# Side-chain replacements in a minibinder against PTS sugar transporter subunit IIA

The target is PTS sugar transporter subunit IIA from a Lentisphaerota bacterium.

Target sequence: MNLKKSLTIETISLDLKGAAKDEILVEMVDLLMASGHIRDRDAVLRAIVEREKRMSTGMQNGIAIPHGKTDSVDCLVAALGIKRTGVDFGALDGLPSTIFVMTVSPDSRTGPYIQFLAAISRPLNDATIRTKILAATSREEVLQLLTS

Starting binder sequence: QSLRERLRELRRDFQEILRDFEEIAELLDELYDALVAAFFEHDDDGDDDDVVRFIVYAMFAFAASYLDEFEDDEFVERLQRLRRRYQ

All structures and outcomes here are computed rather than measured, so every statement about binding is a prediction from a modelled interface.

## Ala38→Arg and Phe39→Tyr

With Ala38→Arg and Phe39→Tyr in the binder's second helix, the modelled interface deteriorates sharply. Arg38 reaches the target's Ala118 and Ala119, but Tyr39 only grazes target Arg122, whereas the phenylalanine lay against Ser121, Arg122 and Asn125. Placing a long cationic side chain near Arg122 may be costly, though the two effects cannot be separated. The starting sequence remains the working design.

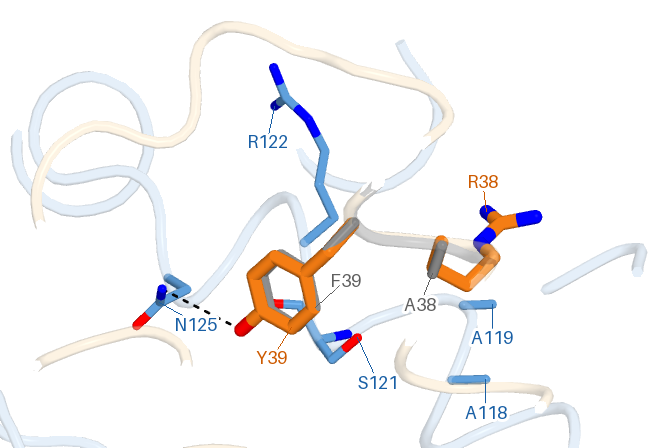
Ala38→Arg and Phe39→Tyr near target Ala118, Ser121 and Arg122, with old side chains gray, new ones orange and target residues blue. Each close-up shows one of several predicted models, with close polar atoms joined by dashes; only those that persist from model to model count as bonds in the text.

## Phe54→Val and Leu67→Tyr

Phe54→Val and Leu67→Tyr, both in the binder's third helix, rank far worse. The variant cannot be placed reliably on the target, so its contacts are unknown. Phe54 had rested on target Met59, Ser121 and Asn125, while Leu67 hardly met target Arg54. Valine is plausibly too short to fill the ring's place.

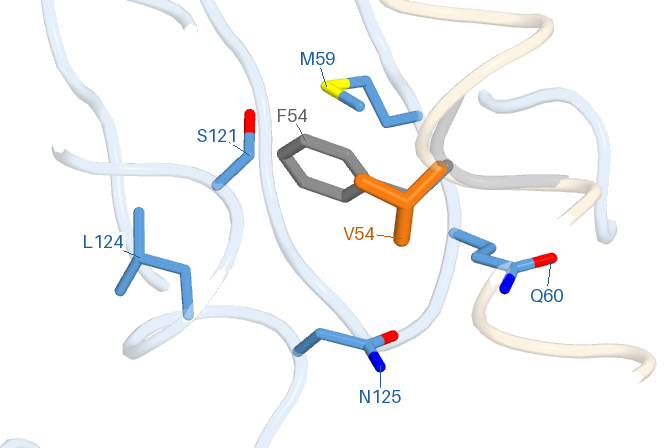
Phe54→Val, shown with target Met59, Ser121 and Asn125.

## Ser65→Asp and Gln87→Arg

Ser65→Asp in the third helix and Gln87→Arg at the binder's C-terminus are predicted to strengthen binding. Asp65 keeps the serine's hydrogen bond to target His67, packs against that residue, and adds a salt bridge with target Arg51 and a backbone hydrogen bond to Arg54. A carboxylate suits such basic surroundings. Binder residue 87 only brushes target Leu92 in either form, making Asp65 the likelier contributor. Both replacements enter the working design.

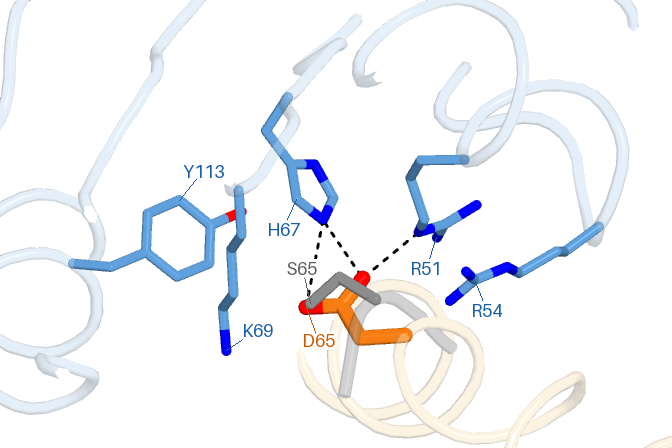
Ser65→Asp among target Arg51, Arg54, His67 and Lys69.

## Arg53→Leu and Phe60→Ile

The ranking holds about level with Arg53→Leu and Phe60→Ile in the binder's third helix. Leu53 leans on target Gln60 as the arginine did, suggesting that this contact needs no charge. Ile60 sits more closely against target Met55 than the phenylalanine, without evident benefit. Neither is kept.

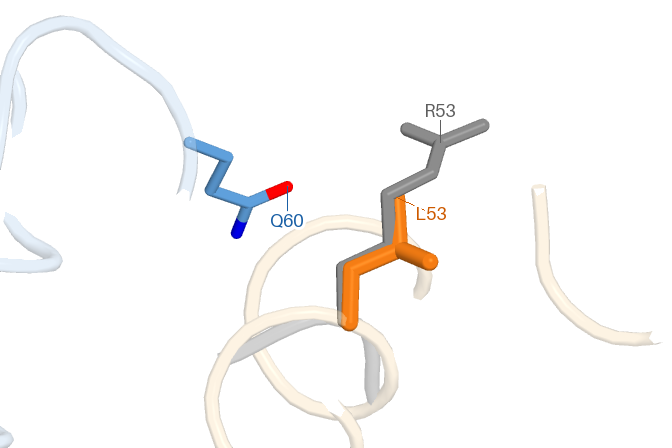
Arg53→Leu beside target Gln60.

## Ala38→Leu and Asp65→Asn

Combining the binder replacements Ala38→Leu and Asp65→Asn is predicted to weaken binding greatly. No dependable bound arrangement emerges. Asparagine resembles aspartate in shape but lacks the charge for a salt bridge with target Arg51, and leucine adds bulk where alanine already touched target Ala118. Either could account for the decline.

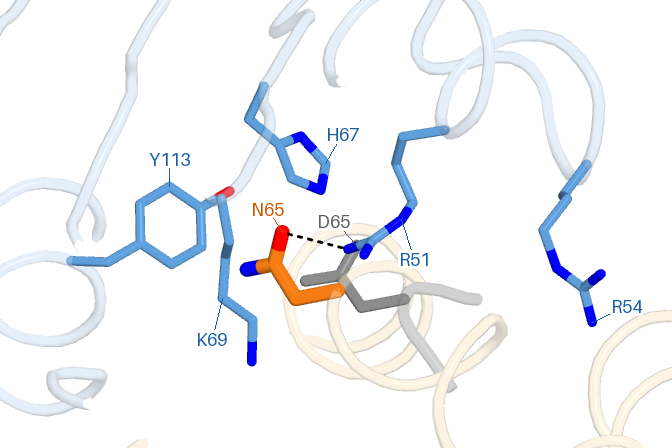
Asp65→Asn, shown with target Arg51, Arg54 and His67.

## Ala38→Ser and Tyr66→Leu

The binder with Ala38→Ser and Tyr66→Leu ranks worse. Ser38 hydrogen-bonds to target Ser121 and the backbone of Ala118, while Leu66, in the third helix, gives up the tyrosine's faint contacts with target Arg54, Lys69 and Thr110. Elsewhere, binder Leu27 leaves target Thr110, binder Phe54 leaves Met59, and Asp65 loses its backbone bond to Arg54. The new hydrogen bonds apparently do not repay this wider loosening.

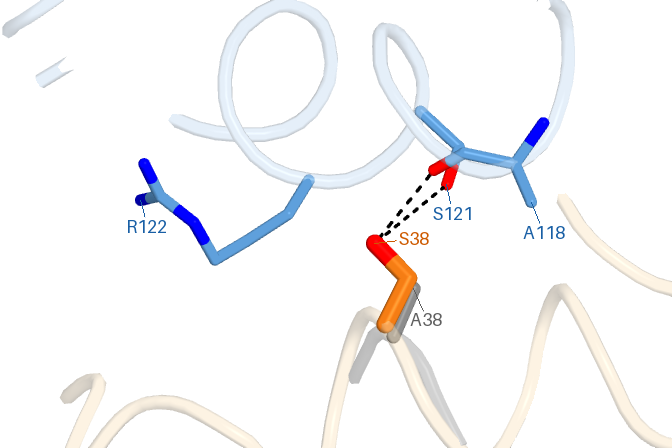
Ala38→Ser near target Ala118, Ser121 and Arg122.

## Glu30→Arg and Asp43→Leu

Under Glu30→Arg in the binder's second helix and Asp43→Leu in the following loop, the modelled interface deteriorates. Arg30 lies against target Ile114 just as the glutamate did, and residue 43 has no lasting contact with the target before or after. The contacts leave this result unexplained.

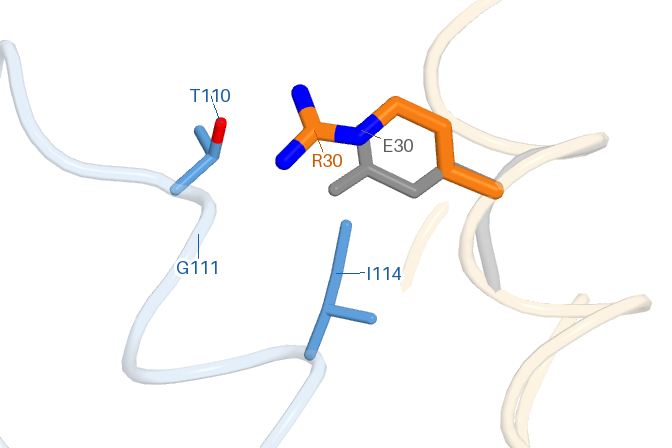
Glu30→Arg near target Thr110, Gly111 and Ile114.

## Ala34→Tyr and Asp50→Thr

Ala34→Tyr in the binder's second helix and Asp50→Thr in its third rank much worse. Tyr34 presses on target Ile114, Gln115 and Ala118, which alanine scarcely reached, and hydrogen-bonds to Gln115. Thr50 preserves the backbone hydrogen bond to target Gln60. However, binder Leu27 and Phe62 both come away from target Thr110, so the large ring may be wedging the surfaces apart.

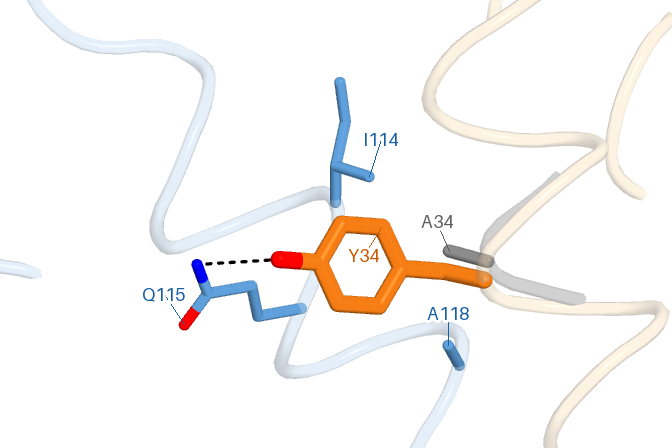
Ala34→Tyr against target Ile114, Gln115 and Ala118.

## Leu31→Gln and Ala64→Asp

A large predicted weakening of binding follows Leu31→Gln and Ala64→Asp in the binder's second and third helices. The model finds no convincing way to seat this variant. Leu31 had covered target Ile114 and Leu117, a nonpolar patch that ill suits glutamine's amide. Ala64 had touched target Met55, and the aspartate's share in the loss is unknown.

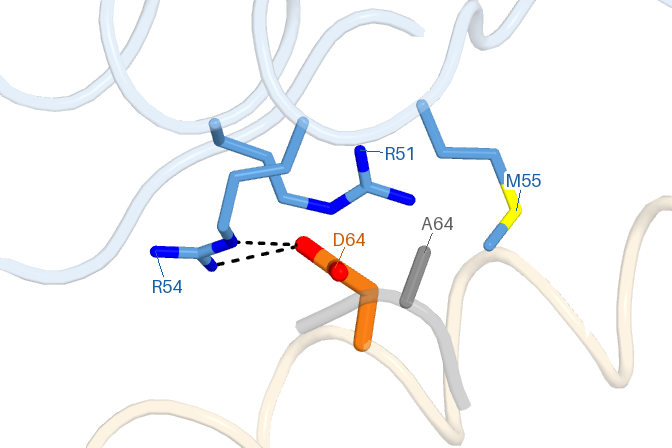
Ala64→Asp, shown with target Arg51, Arg54 and Met55.

## Tyr57→Trp and Tyr66→Lys

With Tyr57→Trp and Tyr66→Lys in the third helix, the binder ranks worse. Trp57 retains target Met59 and Leu92, trades Gln60 for Thr57 and Ile65, and hydrogen-bonds to the backbone of target Thr57 and Gly58. Lys66 merely skims target Thr110. Binder Ala64 gains a backbone bond to target Arg54, but binder Leu27, Leu31 and Phe54 lose hold of Thr110, Leu117 and Asn125, respectively. The larger ring may shift the binder, or lysine may sit poorly near the target's basic residues.

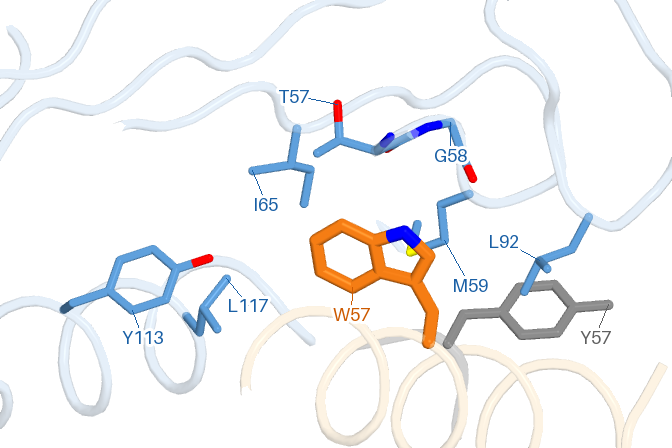
Tyr57→Trp near target Thr57, Gly58, Met59, Ile65 and Leu92.

## Ala58→Thr and Ala61→Ile

Ala58→Thr and Ala61→Ile, in the middle of the binder's third helix, improve the modelled interface. Ala58 had barely reached target Met59, whereas Thr58 packs against Leu117. Ile61 keeps the backbone hydrogen bond to target Arg51 and nestles among target Thr57, Met59, Ile65 and Leu92. Binder Phe54 also gains target Leu124. The branched side chains seem to fill largely nonpolar space that the alanines left empty, and both join the working design.

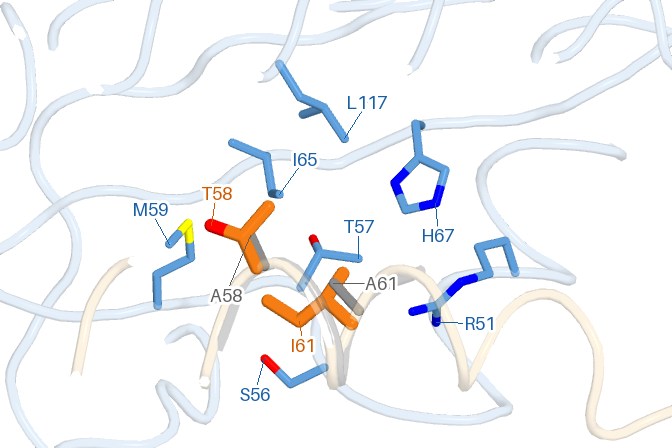
Ala61→Ile and Ala58→Thr with target Arg51, Thr57, Met59, Ile65 and Leu117.

## Leu35→Tyr and Phe54→Met

Predicted binding weakens with the binder replacements Leu35→Tyr and Phe54→Met. In the second helix, Tyr35 turns the leucine's light touch on target Leu117, Ala118 and Ser121 into close packing, with hydrogen bonds to Ser121 and the Leu117 backbone. Met54 keeps the ring's other partners but misses target Leu124. Binder Leu27 also loses target Thr110 and Leu31 loses Leu117, perhaps because the tyrosine crowds the target helix.

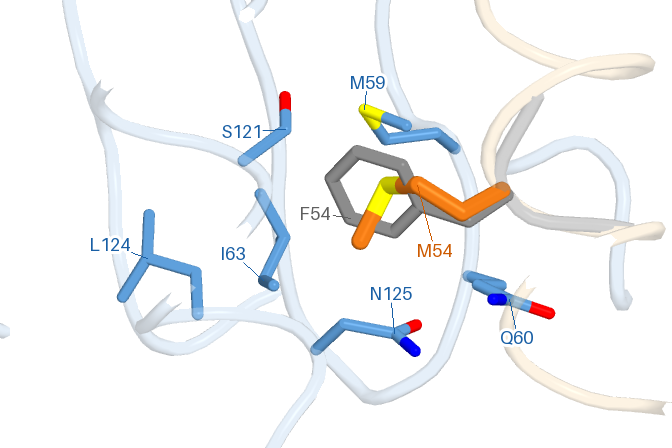
Phe54→Met near target Met59, Ser121, Leu124 and Asn125.

## Arg53→Thr and Phe54→Ile

The adjacent binder replacements Arg53→Thr and Phe54→Ile rank worse. Thr53 still touches target Gln60, but Ile54 holds only Met59 and Asn125, letting go of Ser121 and Leu124. Binder Asp50 loses its backbone bond to Gln60, although Leu35 settles onto target Ala118. As with valine and methionine, a smaller side chain at binder position 54 appears not to replace the ring.

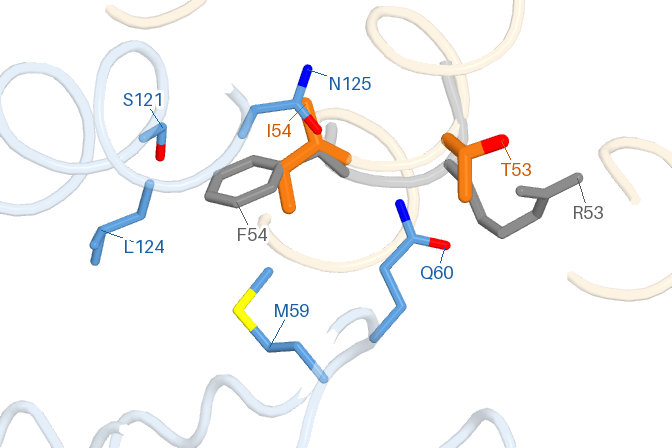
Phe54→Ile and Arg53→Thr with target Met59, Gln60, Ser121, Leu124 and Asn125.

## Phe39→Ala and Arg53→Tyr

Phe39→Ala and Arg53→Tyr in the binder leave predicted binding essentially unchanged. Ala39 abandons target Ser121, Arg122 and Asn125, while Tyr53 stays on Gln60. Binder Phe54 and Phe60 lose target Leu124 and Leu92, respectively. In possible compensation, binder Leu35 meets target Ala118, and Asp50 gains a hydrogen bond to Asn61 and a salt bridge with Arg130. Phe39 thus looks dispensable in this setting, but the variant is not adopted.

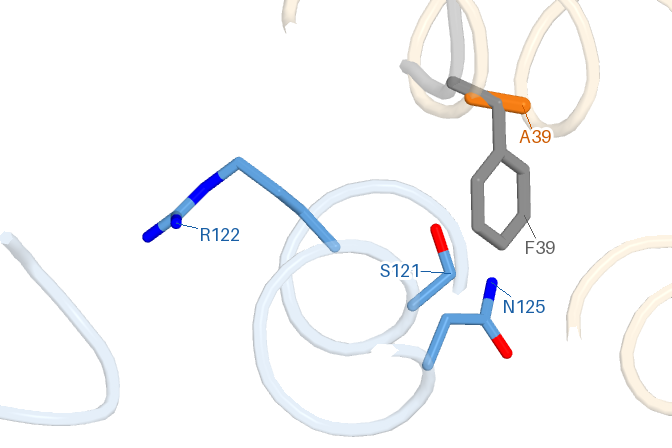
Phe39→Ala opposite target Ser121, Arg122 and Asn125.

## Phe54→Trp and Gln80→Leu

The binder carrying Phe54→Trp and Gln80→Leu ranks about the same as the working design, which stands. Trp54 keeps all the phenylalanine's partners, adds target Ile63 and hydrogen-bonds to Ser121. Binder Arg53 gains a hydrogen bond to target Gln60, while residue 80, in the fourth helix, makes no steady contact either way. The site seems to accept a larger aromatic ring without rewarding it.

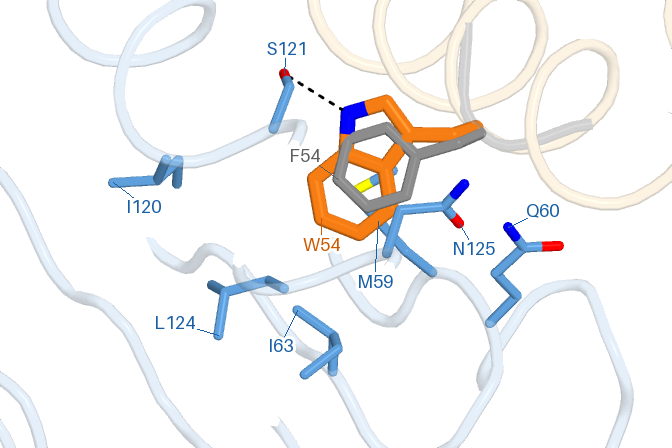
Phe54→Trp among target Met59, Ile63, Ser121, Leu124 and Asn125.

## Leu35→Arg and Arg83→Gln

The modelled interface deteriorates markedly with Leu35→Arg and, in the binder's fourth helix, Arg83→Gln. Arg35 packs against target Ala118 and Ser121 and hydrogen-bonds to the latter, while Gln83 retains little of the arginine's contact with target Leu92. Binder Thr58 moves from target Leu117 to Met59, and binder Leu27 and Ala38 part from Thr110 and Ala118. Like tyrosine, a bigger residue at position 35 may gain local contacts at its neighbours' expense.

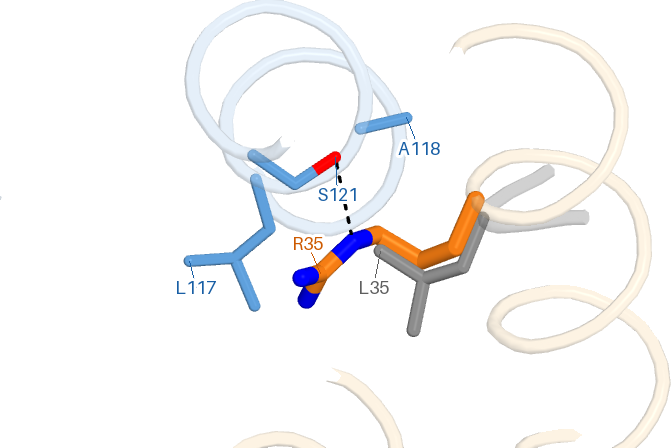
Leu35→Arg facing target Leu117, Ala118 and Ser121.

## Glu30→Arg and His42→Arg

Pairing Glu30→Arg with His42→Arg in the binder's loop makes little difference to the ranking, and neither is retained. Arg30 again rests on target Ile114. Arg42 exchanges the histidine's packing and hydrogen bond with target Arg122 for a bond to the backbone of Ser148. Since Arg30 is tolerated here, its earlier decline may owe more to the accompanying Asp43→Leu.

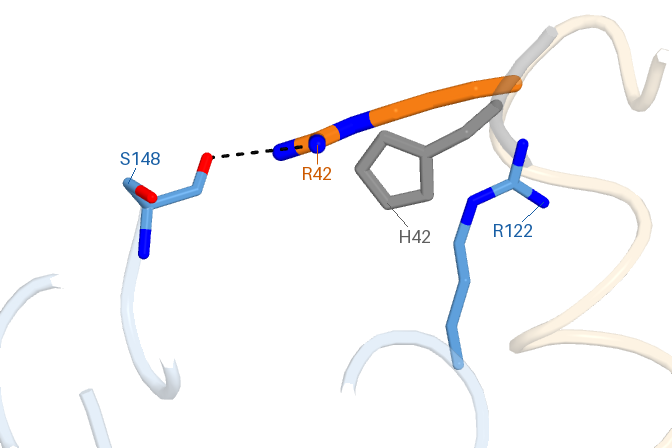
His42→Arg with target Arg122 and Ser148.

## Phe62→Val and Asp68→Gly

With Phe62→Val and Asp68→Gly in the binder's third helix, predicted binding stays about where it was. Phe62 had packed against target Thr110, Tyr113 and Ile114, whereas valine only grazes Tyr113 and Leu117. Gly68 forfeits the salt bridge with target Arg54. Binder Leu27 gains target Ile114, but Thr58 loses Leu117. The contacts do not explain why these losses cost so little, and the working design is unchanged.

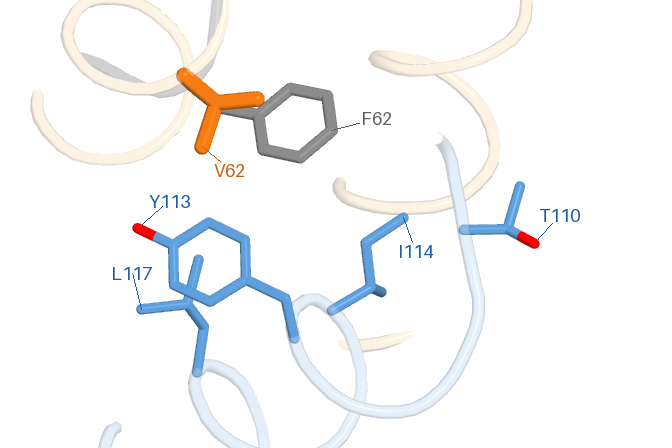
Phe62→Val near target Thr110, Tyr113, Ile114 and Leu117.

## Glu30→Met and Ala64→Glu

The binder replacements Glu30→Met and Ala64→Glu produce no appreciable change in the ranking and are set aside. Met30 keeps the contact with target Ile114. Glu64 stays on target Met55 and adds a backbone hydrogen bond to Arg54, while binder Phe60 loses Met55 and Leu92. Position 64 can evidently hold an acid, which points toward Leu31→Gln in the earlier pairing, although aspartate may fit differently.

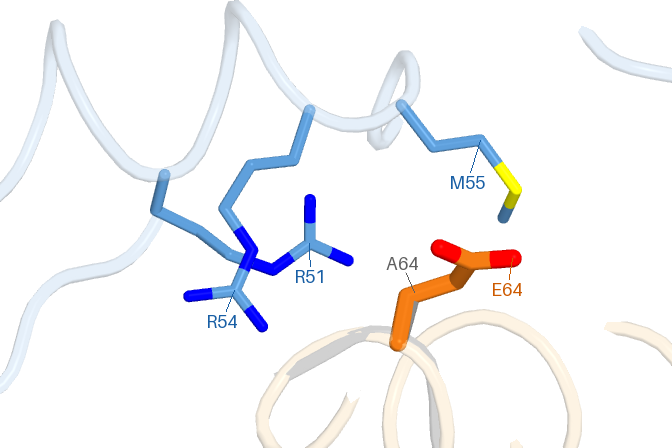
Ala64→Glu near target Arg51, Arg54 and Met55.

## The final design and what the target wants

The best design overall carries Ala58→Thr, Ala61→Ile, Ser65→Asp and Gln87→Arg. It ranks better than the start, and its interface is modelled with confidence.

Final binder sequence: QSLRERLRELRRDFQEILRDFEEIAELLDELYDALVAAFFEHDDDGDDDDVVRFIVYTMFIFAADYLDEFEDDEFVERLQRLRRRYR

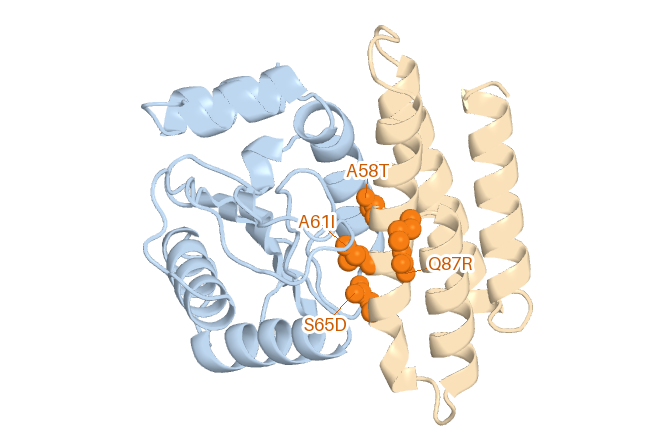
The whole final complex, with the target pale blue, the binder pale orange and side chains that differ from the start as orange spheres.

The predictions favor an interface centred on the binder's third helix, though every inference rests on paired replacements. Binder position 65 is best served by an acid: in the final model, Asp65 forms salt bridges with target Arg51 and Lys69 and a hydrogen bond to His67. Compact, branched side chains suit positions 58 and 61, with threonine against target Leu117 and isoleucine among Thr57, Met59, Ile65 and Leu92. Position 54 appears to need an aromatic ring, phenylalanine or tryptophan, spanning target Met59, Ser121, Leu124 and Asn125.

Around this core, the predictions favor keeping binder Leu31 on target Ile114 and Leu117, Tyr57 on Met59 and Leu92, and Tyr66 at the edge. Binder positions 30, 39, 42, 53, 60, 62, 64 and 68 each accept some replacement with little net effect, even where a contact disappears.

The changes to avoid are smaller aliphatic side chains at binder position 54, loss of the charge at 65, a polar residue at 31, and enlargement at 34, 35 or 38, which face the target helix around Ala118. New hydrogen bonds along that helix repeatedly coincide with lost packing elsewhere, notably between binder Leu27 and target Thr110. The predictions favor filling empty space while leaving the surrounding contacts in place.